# Mutating a minibinder against a PTS EIIB type-3 domain

The target is a PTS EIIB type-3 domain-containing protein from Bacillota, and the sequence used here may be just one domain of it.

Target sequence: MAQLKIALFCSGGMSSSLAGANMQKVFDKEGKDVQVDAYDLGMVDEVGDEVDVIMLAPQISWDYDAVKKSFPDKKVIKLTMQEFGSMSGQVLIDRLTKEGIEYE

Starting minibinder, 77 residues: GVEAFFAELSNREKRLIYEDFEAFFALMVRWVRRQRGEEDGGDDGDGEFRRLIRRLMNEAFDYFVANFPEFKRIANQ

Backbone model:
Amino acid sequence: MAQLKIALFCSGGMSSSLAGANMQKVFDKEGKDVQVDAYDLGMVDEVGDEVDVIMLAPQISWDYDAVKKSFPDKKVIKLTMQEFGSMSGQVLIDRLTKEGIEYE
Amino acid sequence: GVEAFFAELSNREKRLIYEDFEAFFALMVRWVRRQRGEEDGGDDGDGEFRRLIRRLMNEAFDYFVANFPEFKRIANQ
């Protein structure tokens, strides 16, 4: 069973939960076996090894280098203001395709 | 709070925020420094300034998301 697991990290606020939920809705509607969960960045050391993809909201871009160093064998994606600000599950999923990430 | 920050932005600055997080951060830092000067603030140390900036950036980012159609409209003019 090769479910793709995605962790979306934000620095707080209600926007992170909405972005993750919108991605999950699209995956569920399309019948894809993908799990998306949103976390505060402080959880990255506890969660990063348990997921396949780490997506970072743009306001934590100064932490990107540290996360990449901590998880060099994981896909770490820094979202743009336009991608994250849209709150569109499909826009965020399209970013996965652009990064060459495959899922079933 | 952050409504005052956004109320002071020109359309050019709103376009910069839409396009570039570093511009967003720089504009917030500039605004906060102006507010602290108006408050005749003492030496707060780097830690308090960083915590304030982080809190305000989180609030401002939520405002940006809540008003994303307007920022997108301005950027596409």

The site on the target is mostly helical. It offers nonpolar surface at Pro58, Trp62, Met81, Phe84 and the loop residue Met87, alongside polar groups at Ser11, Ser15, Gln59 and Gln82. The binder meets it with Tyr18 on helix 2, Phe21, Phe24 and Phe25 on helix 3, and Asn58, Phe61, Asp62, Phe64, Val65 and Phe68 on helix 4.

Each variant mutates the best binder so far, called the incumbent, and is compared with it. All structures and effects on binding are computed, not measured.

## p.Asn58Asp

Is the binder weaker or stronger with p.Asn58Asp? Neither, by prediction. Binder Asn58 rests against target Ser11 and hydrogen bonds to both its backbone and its side chain. The similarly sized aspartate keeps only the side-chain bond, at no apparent cost. The starting design remains the incumbent.

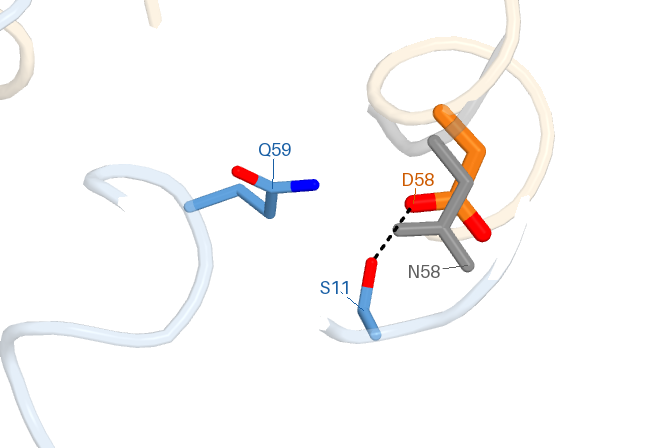
Close-up of p.Asn58Asp, with the old side chain in gray, the new one in orange, and target Ser11 and Gln59 in blue. In every panel, a dashed line is a polar contact in that particular model; a bond that most other predictions lack is treated as absent in the text.

## p.Phe64Tyr

What is the net effect of p.Phe64Tyr? A net gain in predicted binding. Binder Phe64 lies against target Met81. Tyrosine keeps that contact, reaches target Gly85 and adds a hydrogen bond to the Met81 backbone. Its hydroxyl probably supplies a polar anchor while the ring continues to pack. This variant becomes the incumbent.

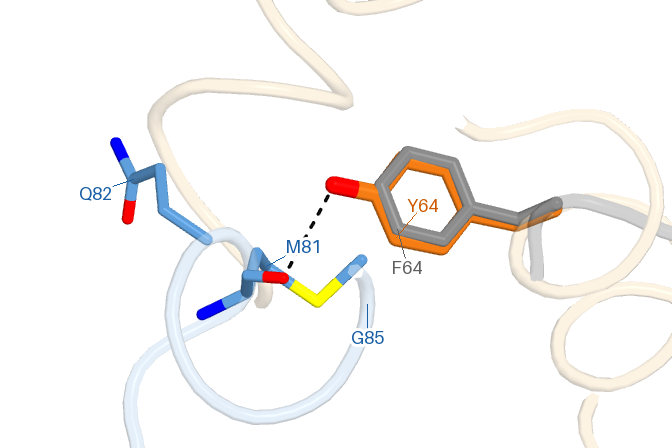
The p.Phe64Tyr mutation beside target Met81, Gln82 and Gly85.

## p.Asp20Ser/p.Asn67His

Would you call p.Asp20Ser/p.Asn67His a gain or a loss? Seemingly a large loss, as modelled. Binder Asp20, in a loop, only grazes target Met81, and binder Asn67 on helix 4 has no lasting contact. The variant cannot be placed reliably on the target, which such sparse contacts do not explain. Neither mutation is kept.

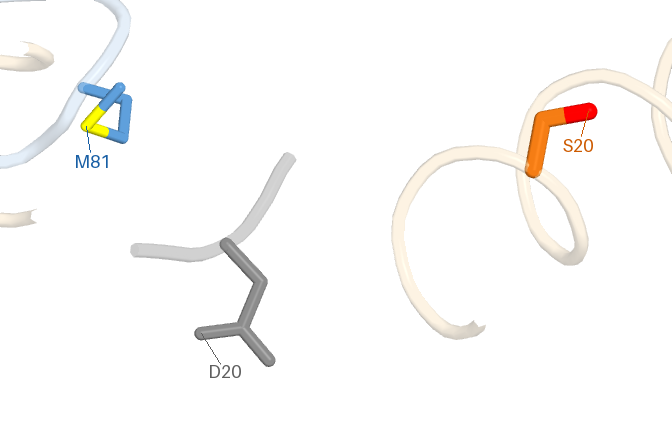
The p.Asp20Ser mutation near target Met81, with the variant laid onto the incumbent's pose.

## p.Tyr64Gln/p.Val65Trp

Would p.Tyr64Gln/p.Val65Trp help or hurt the interaction? It is predicted to hurt badly, and no dependable complex emerges. Glutamine removes the ring that covers target Met81 and Gly85, while tryptophan may be too bulky where valine meets target Met87. Either could be responsible, and the incumbent stays.

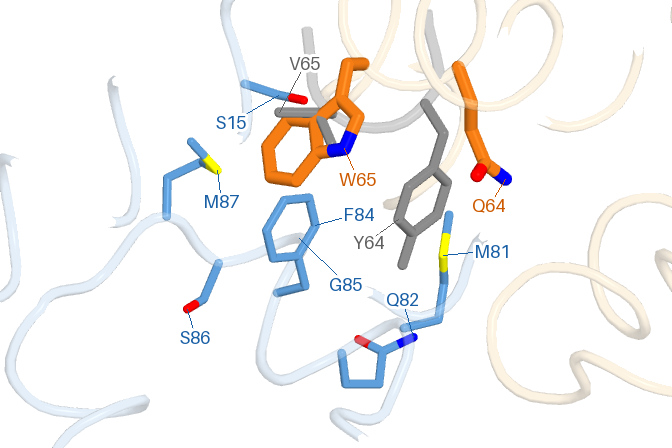
The p.Tyr64Gln/p.Val65Trp pair among target Ser15, Met81, Phe84, Gly85 and Met87.

## p.Phe25Gln/p.Asn58Asp/p.Tyr64Phe/p.Ala66Gln

If p.Phe25Gln/p.Asn58Asp/p.Tyr64Phe/p.Ala66Gln were the only difference from the incumbent, would binding stay the same? No, it is expected to fall sharply. The variant gives up a ring against target Trp62 and the hydroxyl that bonds to target Met81. In the incumbent, Asn58 only brushes the target and Ala66 has no stable contact. With the variant's placement uncertain, the blame cannot be divided, and the set is dropped.

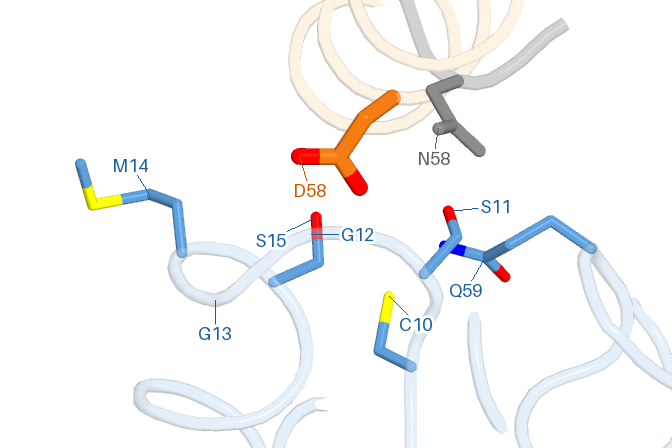
The p.Asn58Asp mutation beside target Cys10 through Ser15 and Gln59.

## p.Asp20Ser

What is your verdict on p.Asp20Ser alone: tighter, looser or the same? Far looser, in the prediction, with no trustworthy binding arrangement. This mutation is thus enough to account for the earlier loss with p.Asn67His. Binder Asp20 hardly meets target Met81, so its role may be structural: an aspartate just before a helix often caps it. The incumbent keeps Asp20.

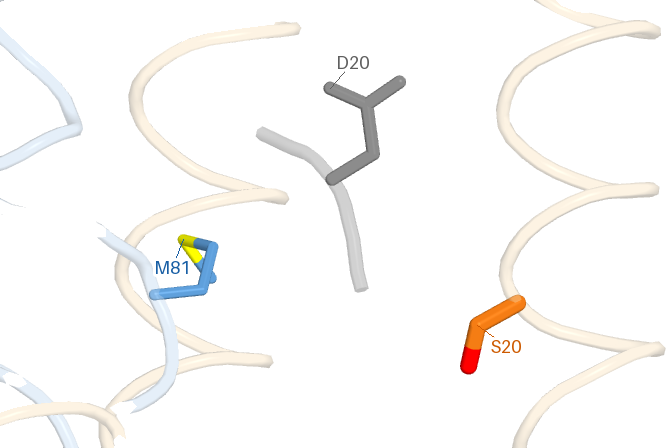
The lone p.Asp20Ser mutation near target Met81, overlaid on the incumbent's pose.

## p.Phe68Gln

Does p.Phe68Gln make the binder weaker or stronger? Much weaker, by prediction. Binder Phe68 spreads over target Gln82, Gly85 and Ser86, and with glutamine the binder finds no convincing fit. Glycine leaves a helix surface exposed, which probably suits a flat ring better than a flexible amide. Phe68 stays.

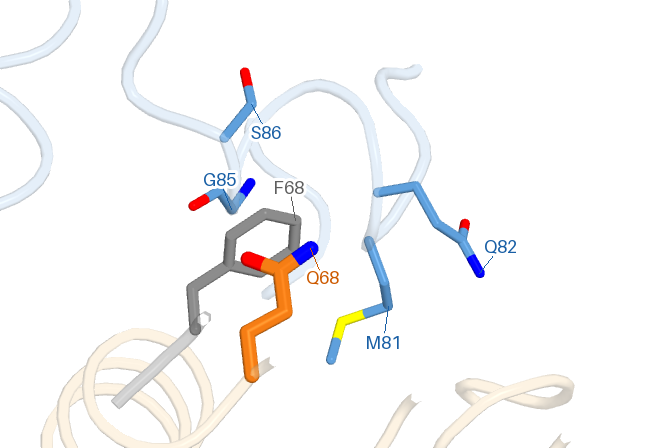
The p.Phe68Gln mutation facing target Met81, Gln82, Gly85 and Ser86.

## p.Phe24His/p.Asp62Asn

What does p.Phe24His/p.Asp62Asn do to binding overall? It brings a large computed loss and leaves the complex in doubt. Histidine puts a more polar ring where binder Phe24 touches target Met81. Asparagine removes the charge from binder Asp62, which hydrogen bonds to target Ser15. Either change may matter, and both are discarded.

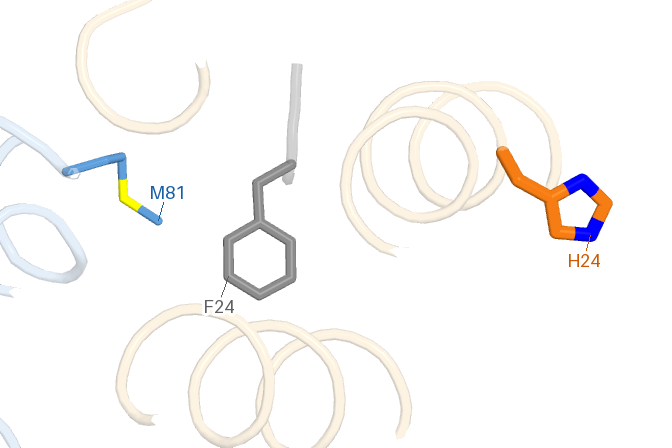
The p.Phe24His mutation near target Met81, with the variant superimposed on the incumbent's pose.

## p.Tyr18Phe/p.Phe61Tyr

In your view, is p.Tyr18Phe/p.Phe61Tyr a gain or a loss? Seemingly a loss, as predicted binding falls. Binder residue 18 keeps its backbone hydrogen bond and packing with target Gln82. Binder residue 61, however, trades its packing against target Pro58, Gln59, Met81 and Phe84 for a hydrogen bond to the Pro58 backbone.

Binder Phe21 and Glu22 also pick up target Ile60, and Glu22 bonds to the backbone of target Ser61. This suggests that a hydroxyl in a largely nonpolar patch shifts the binder, though neither mutation is tested alone. The incumbent holds.

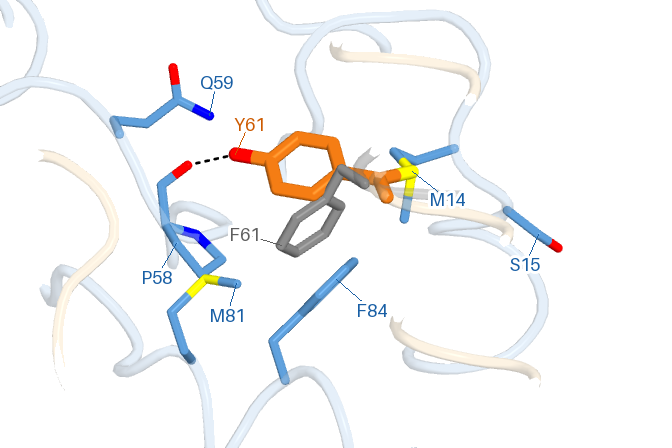
The p.Phe61Tyr mutation among target Pro58, Gln59, Met81 and Phe84.

## p.Tyr18Leu/p.Arg54Ile

Does p.Tyr18Leu/p.Arg54Ile help or hurt? It hurts greatly in the model, which cannot settle on a complex. Leucine replaces the ring lying along target Gln82, and isoleucine replaces a helix 4 arginine that just skims target Trp62. Lost aromatic packing or lost charge could be the cause, and the pair is set aside.

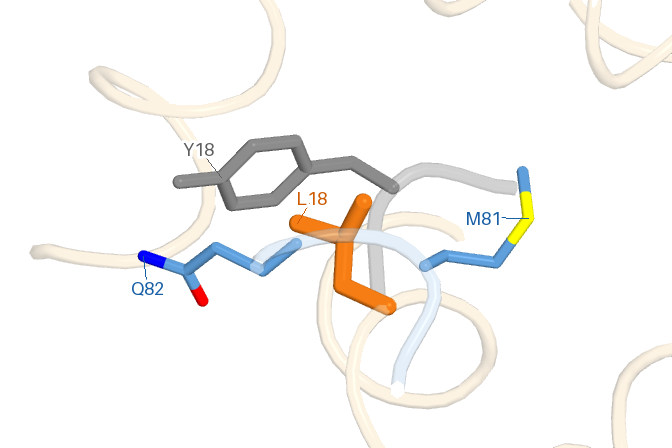
The p.Tyr18Leu mutation next to target Met81 and Gln82.

## p.Asn58Ser/p.Phe61Tyr/p.Val65Ser/p.Phe68Tyr

Would binding be unchanged by p.Asn58Ser/p.Phe61Tyr/p.Val65Ser/p.Phe68Tyr? No, it is predicted to drop steeply. Besides shortening binder residue 58, the variant puts hydroxyls on three nonpolar side chains that together cover target Pro58, Met81, Phe84, Gly85 and Met87. Burying those hydroxyls is plausibly costly, but there is no reliable structure to check. None is carried forward.

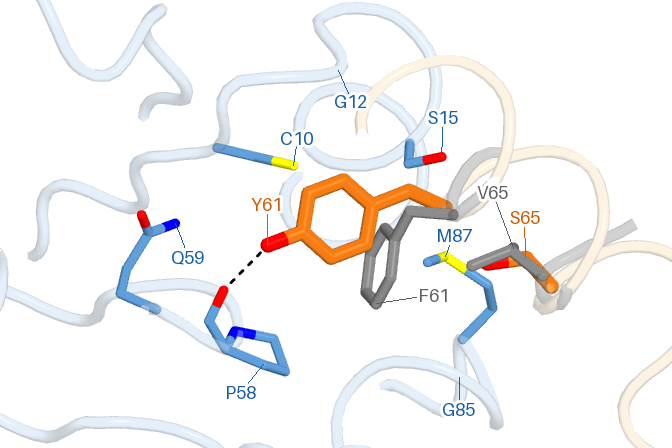
The p.Phe61Tyr/p.Val65Ser mutations near target Ser15, Pro58, Gln59, Gly85 and Met87.

## p.Glu19Gln/p.Asn58Asp/p.Phe61Met/p.Tyr64Phe

Tighter, looser or the same with p.Glu19Gln/p.Asn58Asp/p.Phe61Met/p.Tyr64Phe? Tighter, as computed. Binder Met61 covers the same target residues as the ring it replaces, perhaps adapting more easily to their shape. Binder Asp58 hydrogen bonds to target Ser11 and meets target Gly12, whereas the incumbent's asparagine makes only glancing contacts.

Binder Gln19 still scarcely reaches target Gln82, and binder Phe64 keeps its packing but lacks the bond to target Met81. No one mutation can claim the gain, and all four enter the new incumbent.

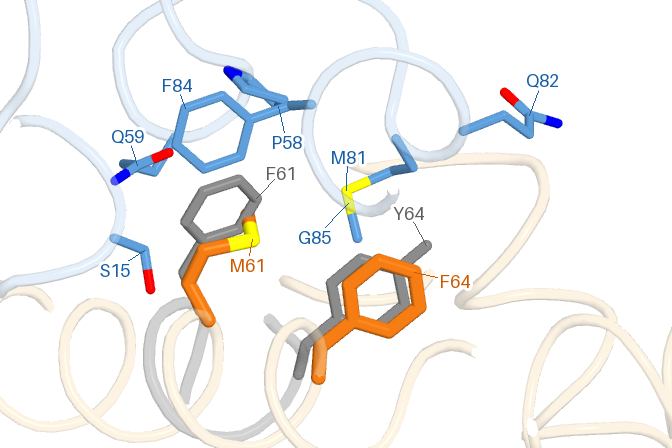
The p.Phe61Met/p.Tyr64Phe mutations against target Pro58, Gln59, Met81, Phe84 and Gly85.

## p.Met61Phe/p.Val65Leu

Is the p.Met61Phe/p.Val65Leu binder weaker or stronger? Weaker, the model says. Binder residue 61 keeps its partners, while residue 65 holds target Phe84 and Met87 but loses Ser15. Binder Asp62 also loses its bond to target Ser15, and binder Phe64 leaves target Gly85, although binder Arg54 gains target Trp62. Two bulkier side chains may nudge helix 4 out of place. The incumbent is unchanged.

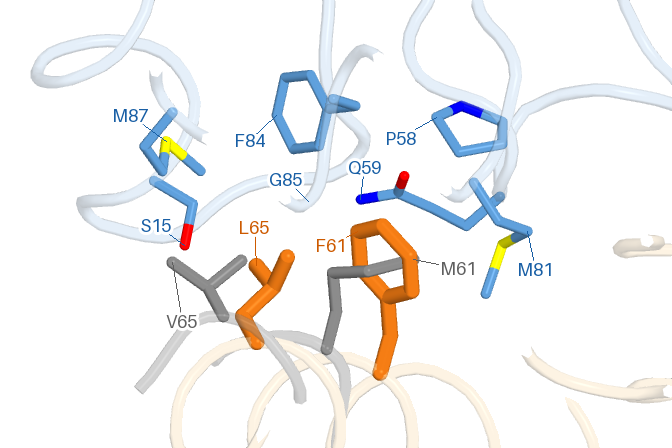
The p.Met61Phe/p.Val65Leu pair with target Ser15, Pro58, Met81, Phe84 and Met87.

## p.Phe64Tyr/p.Lys72Glu

What is the net result of p.Phe64Tyr/p.Lys72Glu? A predicted gain in binding. Binder Tyr64 restores the hydrogen bond to the backbone of target Met81 and still covers target Gly85. Residue 72, farther along binder helix 4, has no persistent contact in either form. The earlier single mutation makes tyrosine the likelier contributor, though the charge reversal may play a part. Both join the incumbent.

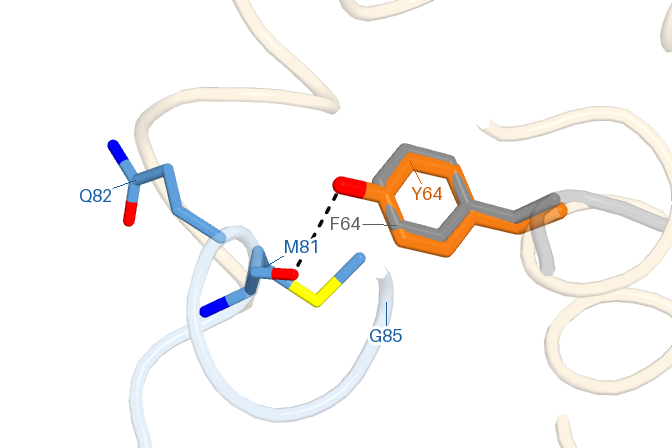
The p.Phe64Tyr mutation with target Met81, Gln82 and Gly85.

## p.Phe25Ala/p.Glu48Ala

Would you judge p.Phe25Ala/p.Glu48Ala a gain or a loss? Seemingly a gain, by prediction. Binder Ala25 still touches target Trp62, binder Met57 now joins it there, and binder Arg54 forms a salt bridge with target Asp63. The smaller side chain may let these neighbours approach. Binder residue 48 on helix 4 has no regular contact before or after, but losing its charge could also contribute. This variant becomes the incumbent.

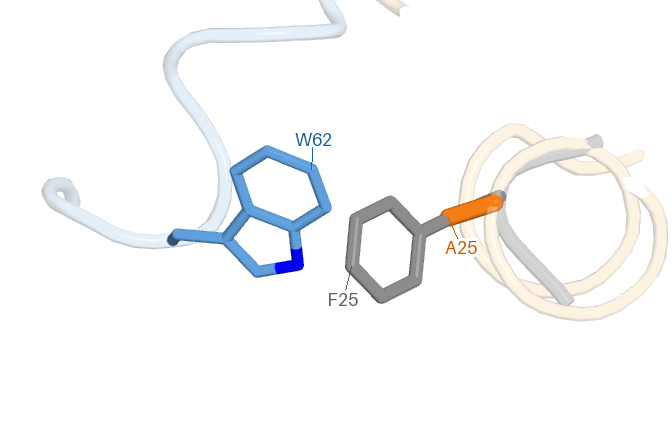
The p.Phe25Ala mutation beside target Trp62.

## p.Tyr18Asn/p.Tyr64Met

Will p.Tyr18Asn/p.Tyr64Met help or hurt? It is expected to hurt severely, and no credible docking results. The binder loses one ring against target Gln82 and another against target Met81 and Gly85, together with the hydroxyl that bonds to Met81. The replacements probably cannot supply the same flat surfaces. Both tyrosines stay.

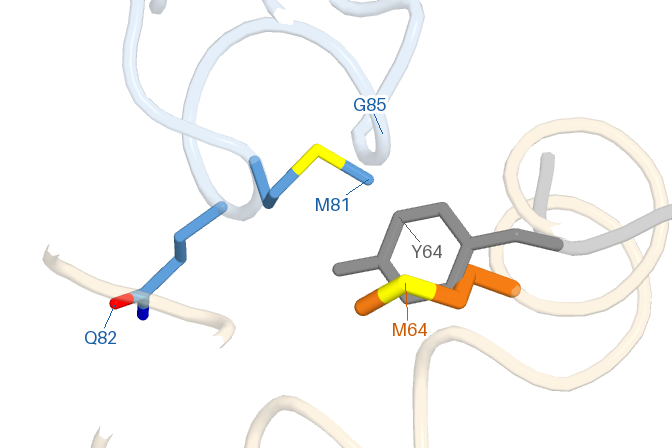
The p.Tyr64Met mutation near target Met81, Gln82 and Gly85.

## p.Met57Tyr/p.Tyr64Trp

With p.Met57Tyr/p.Tyr64Trp as the only change, does binding hold steady? No, modelled binding decreases greatly. Binder Trp64 keeps the backbone bond to target Met81 but loses Gly85. Binder Tyr57 leaves target Trp62 to lie against target Pro58 and bond to its backbone.

The changes spread: binder Phe21 and Ala25 lose target Trp62, and binder Met61 loses target Gln59. Binder Gln19, Phe21 and Arg50 gain contacts with target Gln82, Ile60 and Trp62, respectively. The larger rings seem to displace more useful packing than they create, and the incumbent stands.

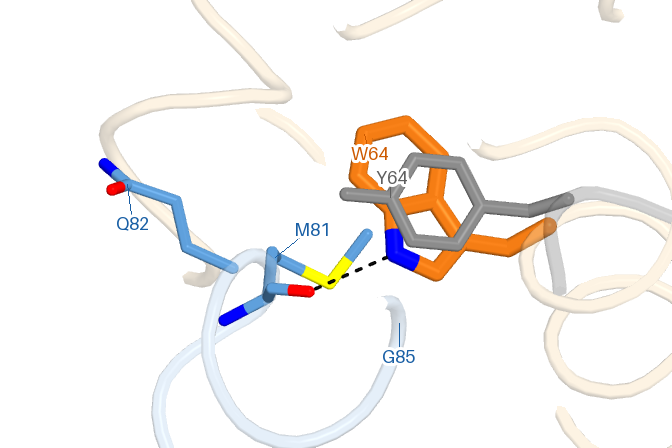
The p.Tyr64Trp mutation alongside target Met81, Gln82 and Gly85.

## p.Gln19Glu/p.Phe49Asp/p.Tyr64Phe/p.Phe68Tyr

What is your verdict on p.Gln19Glu/p.Phe49Asp/p.Tyr64Phe/p.Phe68Tyr: tighter, looser or the same? Much looser, by prediction, with no clear placement on the target. Binder residue 64 loses its bonding hydroxyl, residue 68 gains a hydroxyl near target Gly85 and Ser86, and binder residue 19 regains a charge at the rim. Binder Phe49 has no consistent target contact, but aspartate there might destabilize helix 4. These effects cannot be separated, and the variant is dropped.

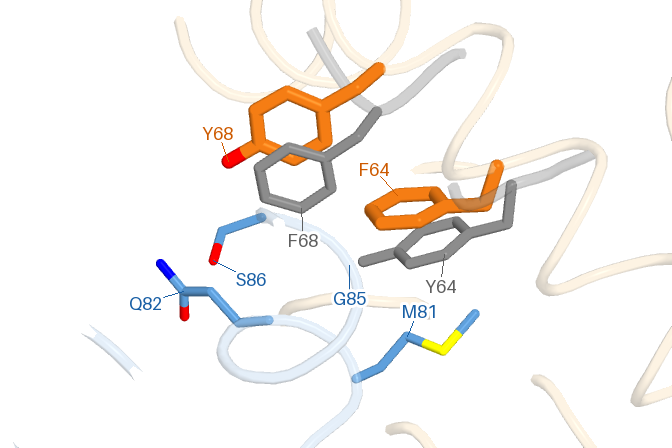
The p.Tyr64Phe/p.Phe68Tyr mutations facing target Met81, Gln82, Gly85 and Ser86.

## The final design and what the target wants

The best design overall is p.Glu19Gln/p.Phe25Ala/p.Glu48Ala/p.Asn58Asp/p.Phe61Met/p.Phe64Tyr/p.Lys72Glu. It is predicted to bind far better than the start, and its interface is modelled with confidence.

Final sequence: GVEAFFAELSNREKRLIYQDFEAFAALMVRWVRRQRGEEDGGDDGDGAFRRLIRRLMDEAMDYYVANFPEFERIANQ

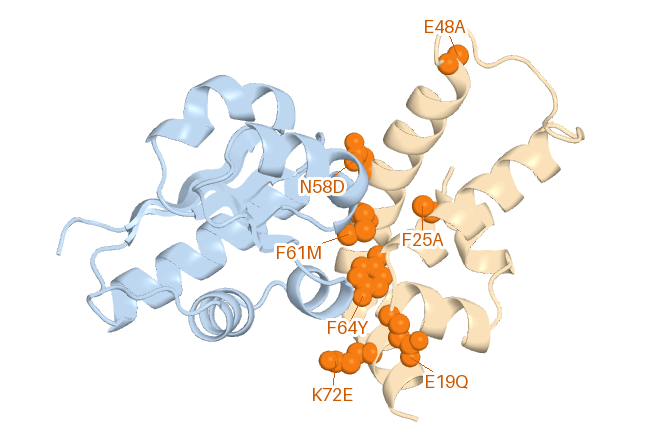
The whole final complex, with the target in pale blue, the binder in pale orange and side chains that differ from the start as orange spheres.

The predictions favor a nonpolar centre, with binder Phe21, Phe24 and Met61 together covering target Pro58, Gln59, Trp62, Met81 and Phe84. Single mutations give the clearest support to three binder residues: Tyr64, which packs while bonding to the backbone of target Met81; Phe68, which lies over target Gly85; and Asp20, which may hold the binder's shape.

Other preferences rest on combined mutations and are less certain. The favored binder keeps an aromatic Tyr18 against target Gln82 and a compact Val65 against target Phe84 and Met87. Its small Ala25 shares target Trp62 with binder Met57 and Arg54. Around the edge, binder Asp58, Asp62 and Glu22 hydrogen bond to target Ser11, Ser15 and Ser61, respectively, while binder Arg54 pairs with target Asp63.

The predictions argue against serine at binder position 20 and glutamine at 68. More tentatively, they disfavor tyrosine at 61 or 68, extra bulk at 57 or 65, tryptophan at 64, and loss of the ring at 18 or 64. A new hydrogen bond appears most useful when the packing around it survives.